Side-chain replacements in an antibody Fv against a DUF1904 protein

The target is a DUF1904 domain-containing protein from Pseudobdellovibrionaceae, possibly a single domain of it: MPHIRIRSLSDSAVQDLSASLPTELAKILNTPEDNFTIEKIATTFYRHGKSLPDGEGDPMIEFLWFDRGSEIRDAAAKKVTDLVRQHTTSEYIAVVFANLPPDHYYENGVKF

The starting binder is an antibody Fv: VH: EVKLLESGPGLVQPSQTLSLTCTVSGFSLTSYHVSWVRQPPGKGLEWIAAIARFGSTYYNSALKSRLSINRDTSKSQVFLKMNSLQTEDTAIYFCTRQTELKGLDYWGPGTMVTVSS VL: DIQMTQSPPSLSASLGDKVTITCQASQDIYNQLAWYQQKPGKAPRQLIRYASRLQLGTPSRFSGSGSGRDFSFSISNVASEDIASYYCLQVGILNTFGAGTKLEIK

Here is the predicted structure of the unmutated complex.
């Protein structure tokens, strides 16, 4: 934890981001970089009746994490945006944070 | 039962290298971080180093140039080295179990290190 | 690095008093703060995590509050066994202790 879900970037972009995101974000979050898990979600977006196949929509990056307040969240959002910008020509990049209570997270059946 | 136990040389001379061992039981070093904390006599607690459950290492910035932390997960041991000891490094040295959100939850009893000629 | 300013450095209380110790962080740390008790000659013991969550076995007369940069720790109904030094800790893979507060009973 954190867990990062990435939509509308190529496999190679997600592979490259899986190296840089943990390194850069670990400093901001004060957490080990080896705590990060990253997945690519193959997604078709729809906009006004038009389908945008996987990799052709605007990038969307979603965090499942434990909240760290607005200053750290804002810094993380900026860093993610800067890194994702290197892998897309889209002018629009969305970064979303979903906060989990630590008491709602389990590893190997054990409450965190 | 979670236990941590520090061992070290007791008395060392200035300029020597300190070597400390923390032996843990009741948890795996691949599941939890381990930190070192020191306390000079009559003074407060100072966090000095950590090794994360997957092996990355972290140091107090003021001491980083003199510190090295590593481990042997198969022996449940964590090792701390501190170079170029000075009398100001005299302290009780504790090892403690850590998660980065919950902090330092289990502690060893500490080992006294005296740096003196 | 994050700095923690703990106040007061020492405190004298009568049995049954309520006492309050404060910590201020140099930057927003949200709720990533813990409180420790250390009795003379002993290792520290964690009393509180996440600024306000009592550790298992911590008596309910202990409490913590705060978020962001300003945090408080209180002992209601102070007892003789509460004679100790108390420390806050800014929590993360990099950690910073406050300077400590020595509690004495008059």
């Amino acid at each position: 934890m954190p867990h990062i879900r990435i939509r509308s970037l190529s496999d190679s972009a997600v592979q490259d981001l899986s190296a840089s995101l943990p390194t850069e974000l670990a400093k901001i979050l004060n957490t080990p970089e080896d705590n990060f898990t990253i997945e690519k979600i193959a997604t078709t977006f729809y906009r006004h009746g038009k389908s945008l196949p996987d990799g052709e929509g605007d990038p969307m990056i979603e965090f499942l994490w434990f909240d760290r307040g607005s200053e750290i969240r804002d810094a993380a959002a900026k860093k993610v945006t800067d890194l994702v910008r290197q892998h897309t020509t889209s002018e629009y990049i969305a970064v979303v944070f979903a906060n989990l209570p630590p008491d709602h997270y389990y590893e190997n059946g054990v409450k965190f | 039962e979670v236990k941590l136990l520090e061992s070290g040389p007791g008395l060392v001379q200035p300029s020597q290298t300190l070597s400390l061992t923390c032996t843990v039981s009741g948890f795996s070093l691949t599941s939890y971080h381990v930190s070192w904390v020191r306390q000079p006599p009559g003074k407060g607690l100072e966090w000095i180093a950590a090794i994360a459950r997957f092996g990355s290492t972290y140091y107090n910035s003021a001491l980083k140039s003199r510190l090295s932390i590593n481990r042997d997960t198969s022996k449940s041991q964590v090792f701390l080295k501190m170079n170029s000891l000075q009398t100001e490094d005299t302290a009780i040295y504790f090892c403690t179990r850590q998660t980065e959100l919950k902090g330092l939850d289990y502690w060893g009893p500490g080992t006294m290190v005296t740096v003196s000629s | 690095d994050i700095q923690m300013t703990q106040s007061p450095p020492s405190l004298s209380a009568s049995l049954g008093d309520k006492v309050t110790i404060t910590c201020q962080a140099s930057q927003d740390i949200y709720n990533q703060l813990a409180w420790y008790q250390q009795k003379p000659g002993k290792a520290p013991r964690q009393l509180i995590r996440y600024a306000s969550r009592l550790q298992l076995g911590t008596p309910s007369r202990f409490s913590g509050s705060g978020s962001g940069r300003d945090f408080s720790f209180s002992i209601s109904n102070v007892a003789s066994e509460d004679i100790a030094s108390y420390y806050c800790l800014q929590v993360g893979i990099l950690n910073t202790f406050g300077a400590g507060t020595k509690l004495e009973i008059k």

HC and LC mark the binder's heavy and light chains, each numbered sequentially rather than by an antibody scheme. Residues without either prefix belong to the target. All structures here are computed, as is every verdict on whether a replacement strengthens, weakens or preserves binding; nothing is measured.

The site includes a loop, Asn30 to Pro32, that leads into a helical stretch, Glu33 to Asn35. Around it lie Met1, the segment from Phe66 to Ile72, and the C-terminal region from Pro102 to Phe112. In the starting model, CDR-H2 meets Pro32, Asp34 and Glu107, while CDR-H3 reaches Thr31, Asn35, Phe66 and Phe112. CDR-L3 follows Asn30 to Pro32, and CDR-L1 lies against Asp67 to Gly69. Each round is compared with the parent sequence, the best design up to that point.

Round 1 takes HC Ser56 to Gly, in CDR-H2, and is predicted to stabilize the complex. The serine hydrogen-bonds to Asp34, and the glycine reaches the same residue through its backbone. Losing the side chain may let the loop settle closer to the aspartate. HC Gly56 enters the parent sequence.

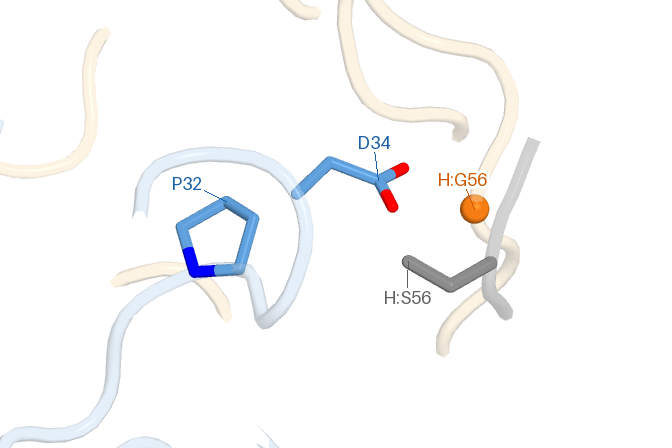
HC Ser56 to Gly beside Pro32 and Asp34, with the old side chain in gray, the new residue in orange and target residues in blue. Throughout, dashed lines are the polar contacts of just the one model drawn; some don't hold up in repeat predictions, and the text doesn't count them.

In round 2, LC Ile93 to Met, in CDR-L3, is predicted to destabilize the complex severely. The isoleucine anchors its backbone to Asn30 by hydrogen bonding and rests against Thr31 and Pro32. With methionine, the model cannot place the binder reliably, so there are no new contacts to interpret. A longer, more flexible chain may fit this surface poorly. LC Ile93 stays.

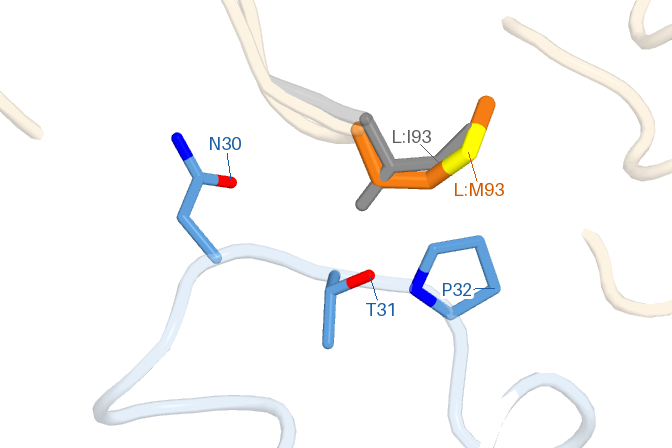
LC Ile93 to Met, with Asn30, Thr31 and Pro32.

Round 3 changes HC His33 to Gln, in CDR-H1, and the predicted destabilization is large. In the parent sequence the histidine only grazes Pro32 and Asn35, yet the glutamine variant has no dependable binding geometry. Such light contact does not explain the loss, though the ring may support neighboring loops. The histidine is retained.

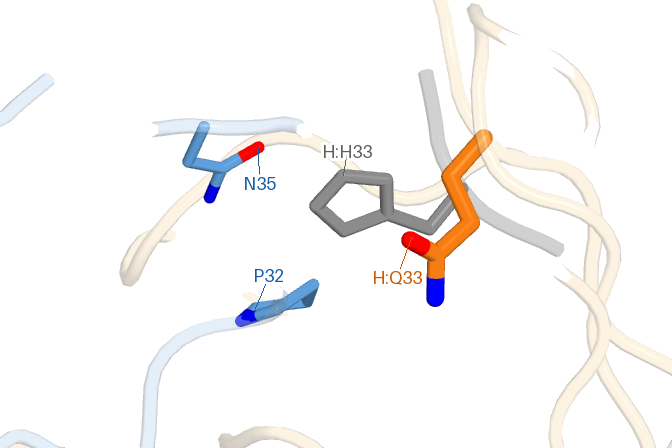
HC His33 to Gln, with Pro32 and Asn35.

For round 4, LC Tyr30 to Phe, in CDR-L1, is predicted to leave stability about unchanged. Both rings lie against Asp67, Arg68 and Gly69, which suggests that the aromatic surface makes the contact and the hydroxyl adds little. The parent sequence keeps tyrosine.

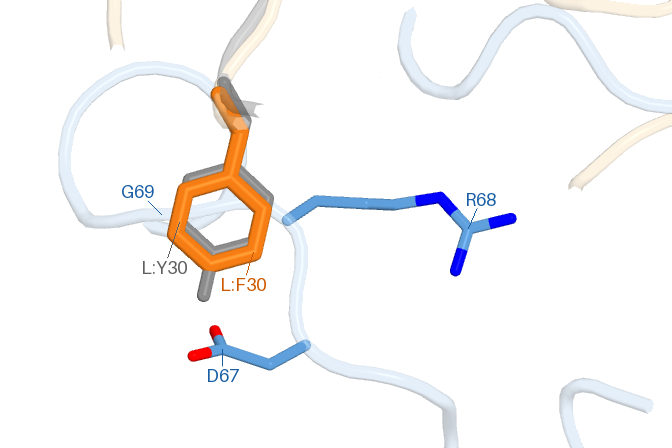
LC Tyr30 to Phe, with Asp67, Arg68 and Gly69.

Round 5 tests HC Gln98 to Glu, in CDR-H3, which is predicted to destabilize the complex. Neither residue touches the target consistently, but contacts shift elsewhere. HC Glu100 loses its hydrogen bond to Thr31, HC Ala52 moves from Pro32 to Asp34, and HC Tyr58 trades a bond to the Glu33 backbone for one to Asp34. HC His33 gains a bond to Asn35. The added charge, close in sequence to HC Glu100, may disturb the loop indirectly. The replacement is dropped.

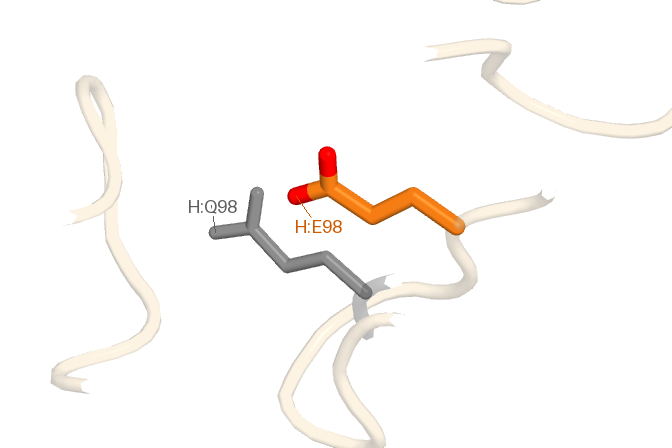
HC Gln98 to Glu, with no target residue near enough to be drawn.

Round 6 takes HC Gly55 to Ala, in CDR-H2, with no appreciable change in predicted stability. The glycine brushes Asp34, whereas the alanine has no persistent contact. A methyl group seems tolerable here but brings no benefit, and glycine remains.

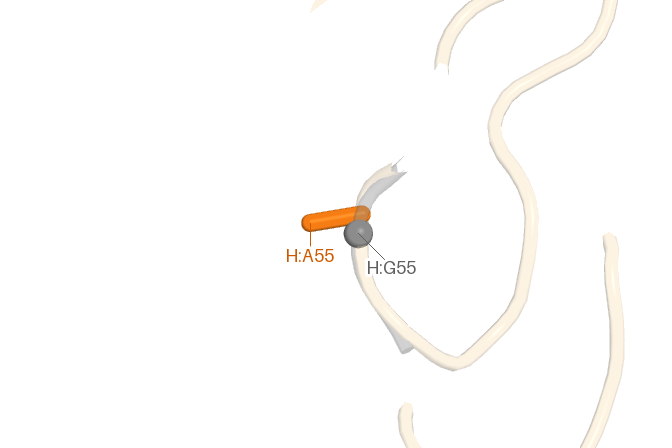
HC Gly55 to Ala, with no target residue within drawing range.

In round 7, LC Leu94 to Ile, in CDR-L3, is predicted to preserve stability. Both residues hydrogen-bond to Asn30 through their backbone, a contact that evidently accommodates either hydrophobic shape. Leucine stays in the parent sequence.

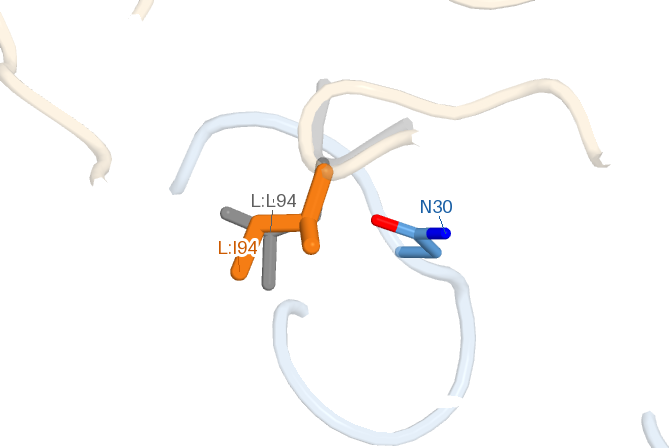
LC Leu94 to Ile, beside Asn30.

Round 8 changes LC Leu94 to Asp, and the complex is predicted to be destabilized. The backbone bond to Asn30 disappears and the binder shifts on the target. HC Ala52 and HC Glu100 come away from Pro32, and HC Glu100 also loses its bond to Thr31. New contacts, from HC Ala52 and HC Tyr58 to Asp34 and from HC Glu100 to Met1, apparently do not compensate. Since leucine and isoleucine both hold the Asn30 bond, a hydrophobic side chain may position this backbone better than a small charged one. The aspartate is not adopted.

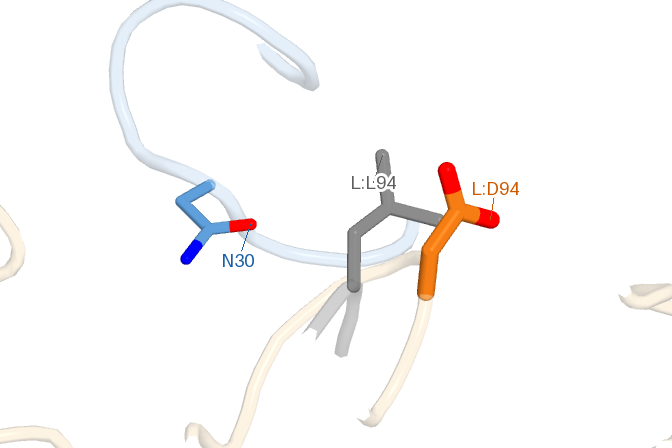
LC Leu94 to Asp, beside Asn30.

For round 9, HC Phe54 to His, in CDR-H2, is predicted to stabilize the complex. Histidine sits against Asp34 as phenylalanine does, and the neighboring HC Arg53 gains a hydrogen bond to Asn35. A polar ring is plausibly a better neighbor for a carboxylate than a purely hydrophobic one. HC His54 is carried forward.

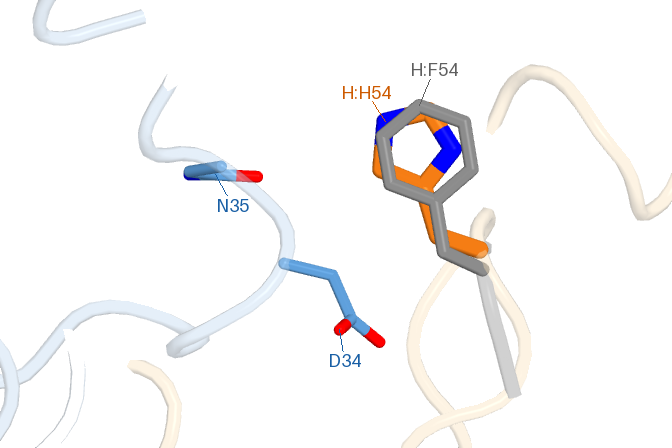
HC Phe54 to His, with Asp34 and Asn35.

Round 10 takes HC His54 to Arg, and the prediction is that it stabilizes the complex. Arginine keeps the packing against Asp34, adds a hydrogen bond to that residue's backbone and forms a salt bridge with Glu107. Its length and positive charge appear well matched to this acidic patch, in line with the move from phenylalanine to a polar ring. HC Arg54 joins the parent sequence.

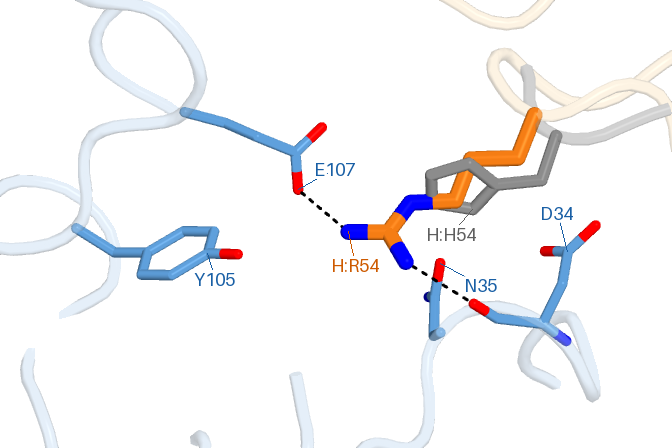
HC His54 to Arg, with Asp34, Asn35, Tyr105 and Glu107.

In round 11, HC Tyr32 to Arg, in CDR-H1, is predicted to stabilize the complex. The tyrosine makes only marginal contact with Val110, whereas arginine hydrogen-bonds to the Lys111 backbone. HC Lys102 also recovers the bond to the Phe112 backbone seen in the starting model. A long hydrogen-bond donor probably helps hold the target's C-terminal tail in place. The arginine is kept.

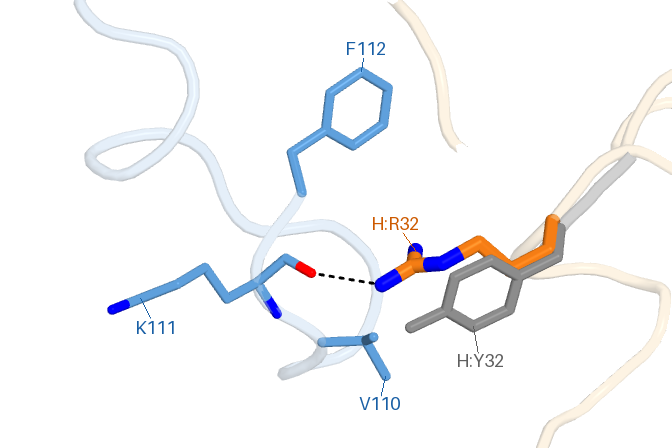
HC Tyr32 to Arg, with Val110, Lys111 and Phe112.

Round 12 tests HC Gly55 to Thr, which is predicted to destabilize the complex. Where glycine only skims Asp34, threonine hydrogen-bonds to it, but the backbone bond from HC Gly56 to Asp34 is lost. Alanine is tolerated in round 6, on an earlier parent sequence, so the larger, branched side chain may be what disturbs the turn. HC Gly55 stays.

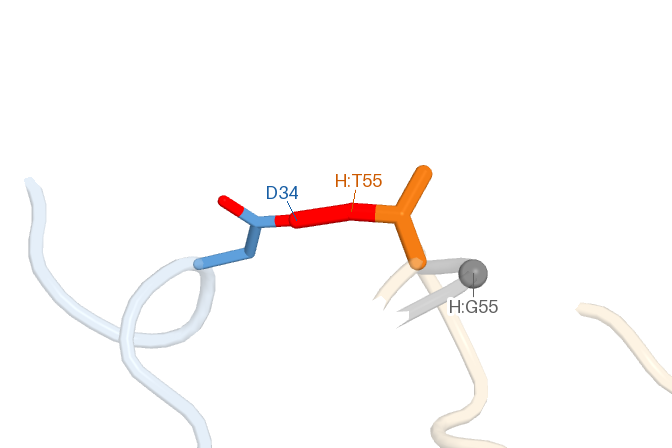
HC Gly55 to Thr, beside Asp34.

For round 13, LC Ile93 to Thr brings a large predicted destabilization. Threonine keeps the backbone bonding to Asn30 and the packing on Thr31 and Pro32, and adds a hydrogen bond to the Thr31 backbone. Bonds also appear from HC Tyr58 to Asp34 and from LC Gln90 to Asn30, while LC Leu94 loses its bond to Asn30 and HC Ala52 leaves Pro32. These exchanges do not readily account for so large a drop. Taken with methionine, the result suggests a need for both the branched shape and the hydrophobic bulk of isoleucine, which is retained.

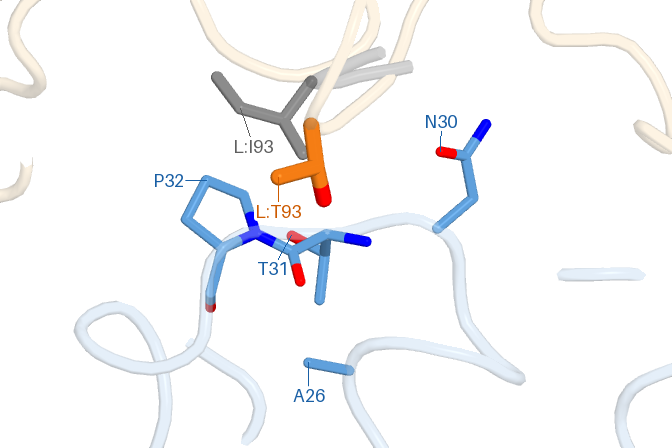
LC Ile93 to Thr, with Ala26, Asn30, Thr31 and Pro32.

Round 14 changes HC Arg53 to Lys, in CDR-H2, and is predicted to destabilize the complex. Arginine combines a salt bridge to Glu107 with a hydrogen bond to Asn35 and packing against Phe112. Lysine keeps only the salt bridge, although HC Leu101 picks up contact with Phe112. The broad, flat guanidinium group seems to serve partners that charge alone cannot. The parent sequence keeps arginine.

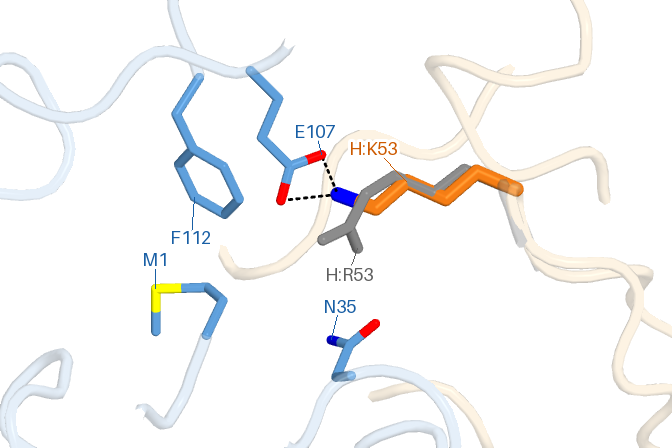
HC Arg53 to Lys, with Met1, Asn35, Glu107 and Phe112.

In round 15, LC Gly92 to Pro, in CDR-L3, is predicted to destabilize the complex. Glycine's faint contact with Asn30 gives way to packing by both the proline and LC Ile93. However, LC Ile93 loses part of its backbone hydrogen bonding to Asn30, and HC Glu100 loses its bond to Thr31. The rigid ring probably constrains the loop in a shape less suited to those bonds. Glycine remains.

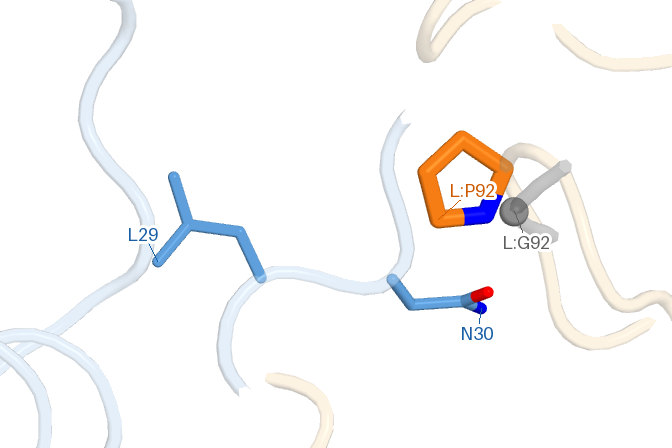
LC Gly92 to Pro, with Leu29 and Asn30.

Round 16 takes LC Gln90 to Leu, in CDR-L3, and predicted stability is essentially the same. Each residue sits at the fringe of Asn30, so the glutamine amide appears to contribute little. The replacement is not carried forward.

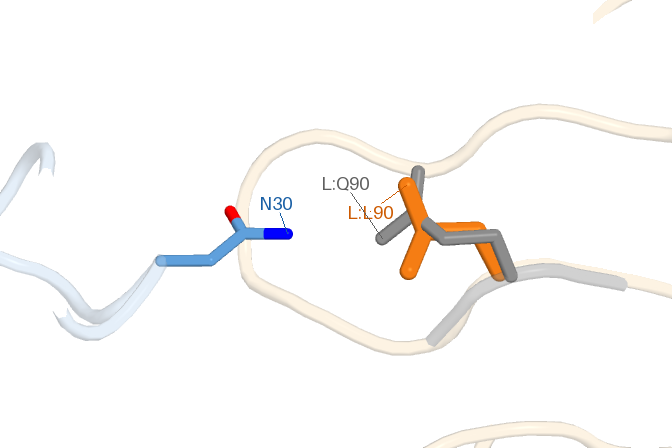
LC Gln90 to Leu, beside Asn30.

The best design overall is the one from round 11, which carries HC Tyr32 to Arg, HC Phe54 to Arg and HC Ser56 to Gly. It is predicted to form a much more stable complex than the starting Fv, and its interface is modelled with confidence.

Its sequence is: VH: EVKLLESGPGLVQPSQTLSLTCTVSGFSLTSRHVSWVRQPPGKGLEWIAAIARRGGTYYNSALKSRLSINRDTSKSQVFLKMNSLQTEDTAIYFCTRQTELKGLDYWGPGTMVTVSS VL: DIQMTQSPPSLSASLGDKVTITCQASQDIYNQLAWYQQKPGKAPRQLIRYASRLQLGTPSRFSGSGSGRDFSFSISNVASEDIASYYCLQVGILNTFGAGTKLEIK

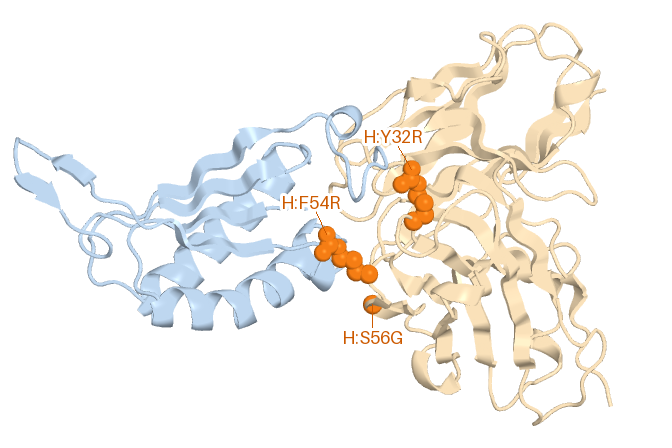
The whole final complex, with the target in pale blue, the binder in pale orange and the side chains that differ from the start as orange spheres.

Against this target, the predictions favor long, positively charged hydrogen-bond donors facing Asp34, Asn35, Glu107 and the C-terminal tail. HC Arg53 and HC Arg54 both pair with Glu107, while HC Arg32 and HC Lys102 hold the backbone of Lys111 and Phe112. Beside Asp34 they favor a compact turn, with glycine at HC 56 and glycine or alanine at HC 55.

Along Asn30 to Pro32, they favor backbone hydrogen bonding from CDR-L3, supported by glycine at LC 92, isoleucine at LC 93 and leucine or isoleucine at LC 94. HC His33 is worth keeping despite its light contact, and either tyrosine or phenylalanine at LC 30 covers Asp67 to Gly69. HC Glu100 bonds to Thr31 and Asn35, HC Ala52 and HC Tyr58 rest on Pro32, and HC Leu101 meets Phe66, though none of these is varied here.

The predictions argue against methionine or threonine at LC 93 and glutamine at HC 33 most strongly. They also disfavor acidic residues at HC 98 and LC 94, lysine at HC 53, threonine at HC 55 and proline at LC 92. A new contact is a poor bargain in these models when it displaces the backbone bonds to Asn30 or Asp34.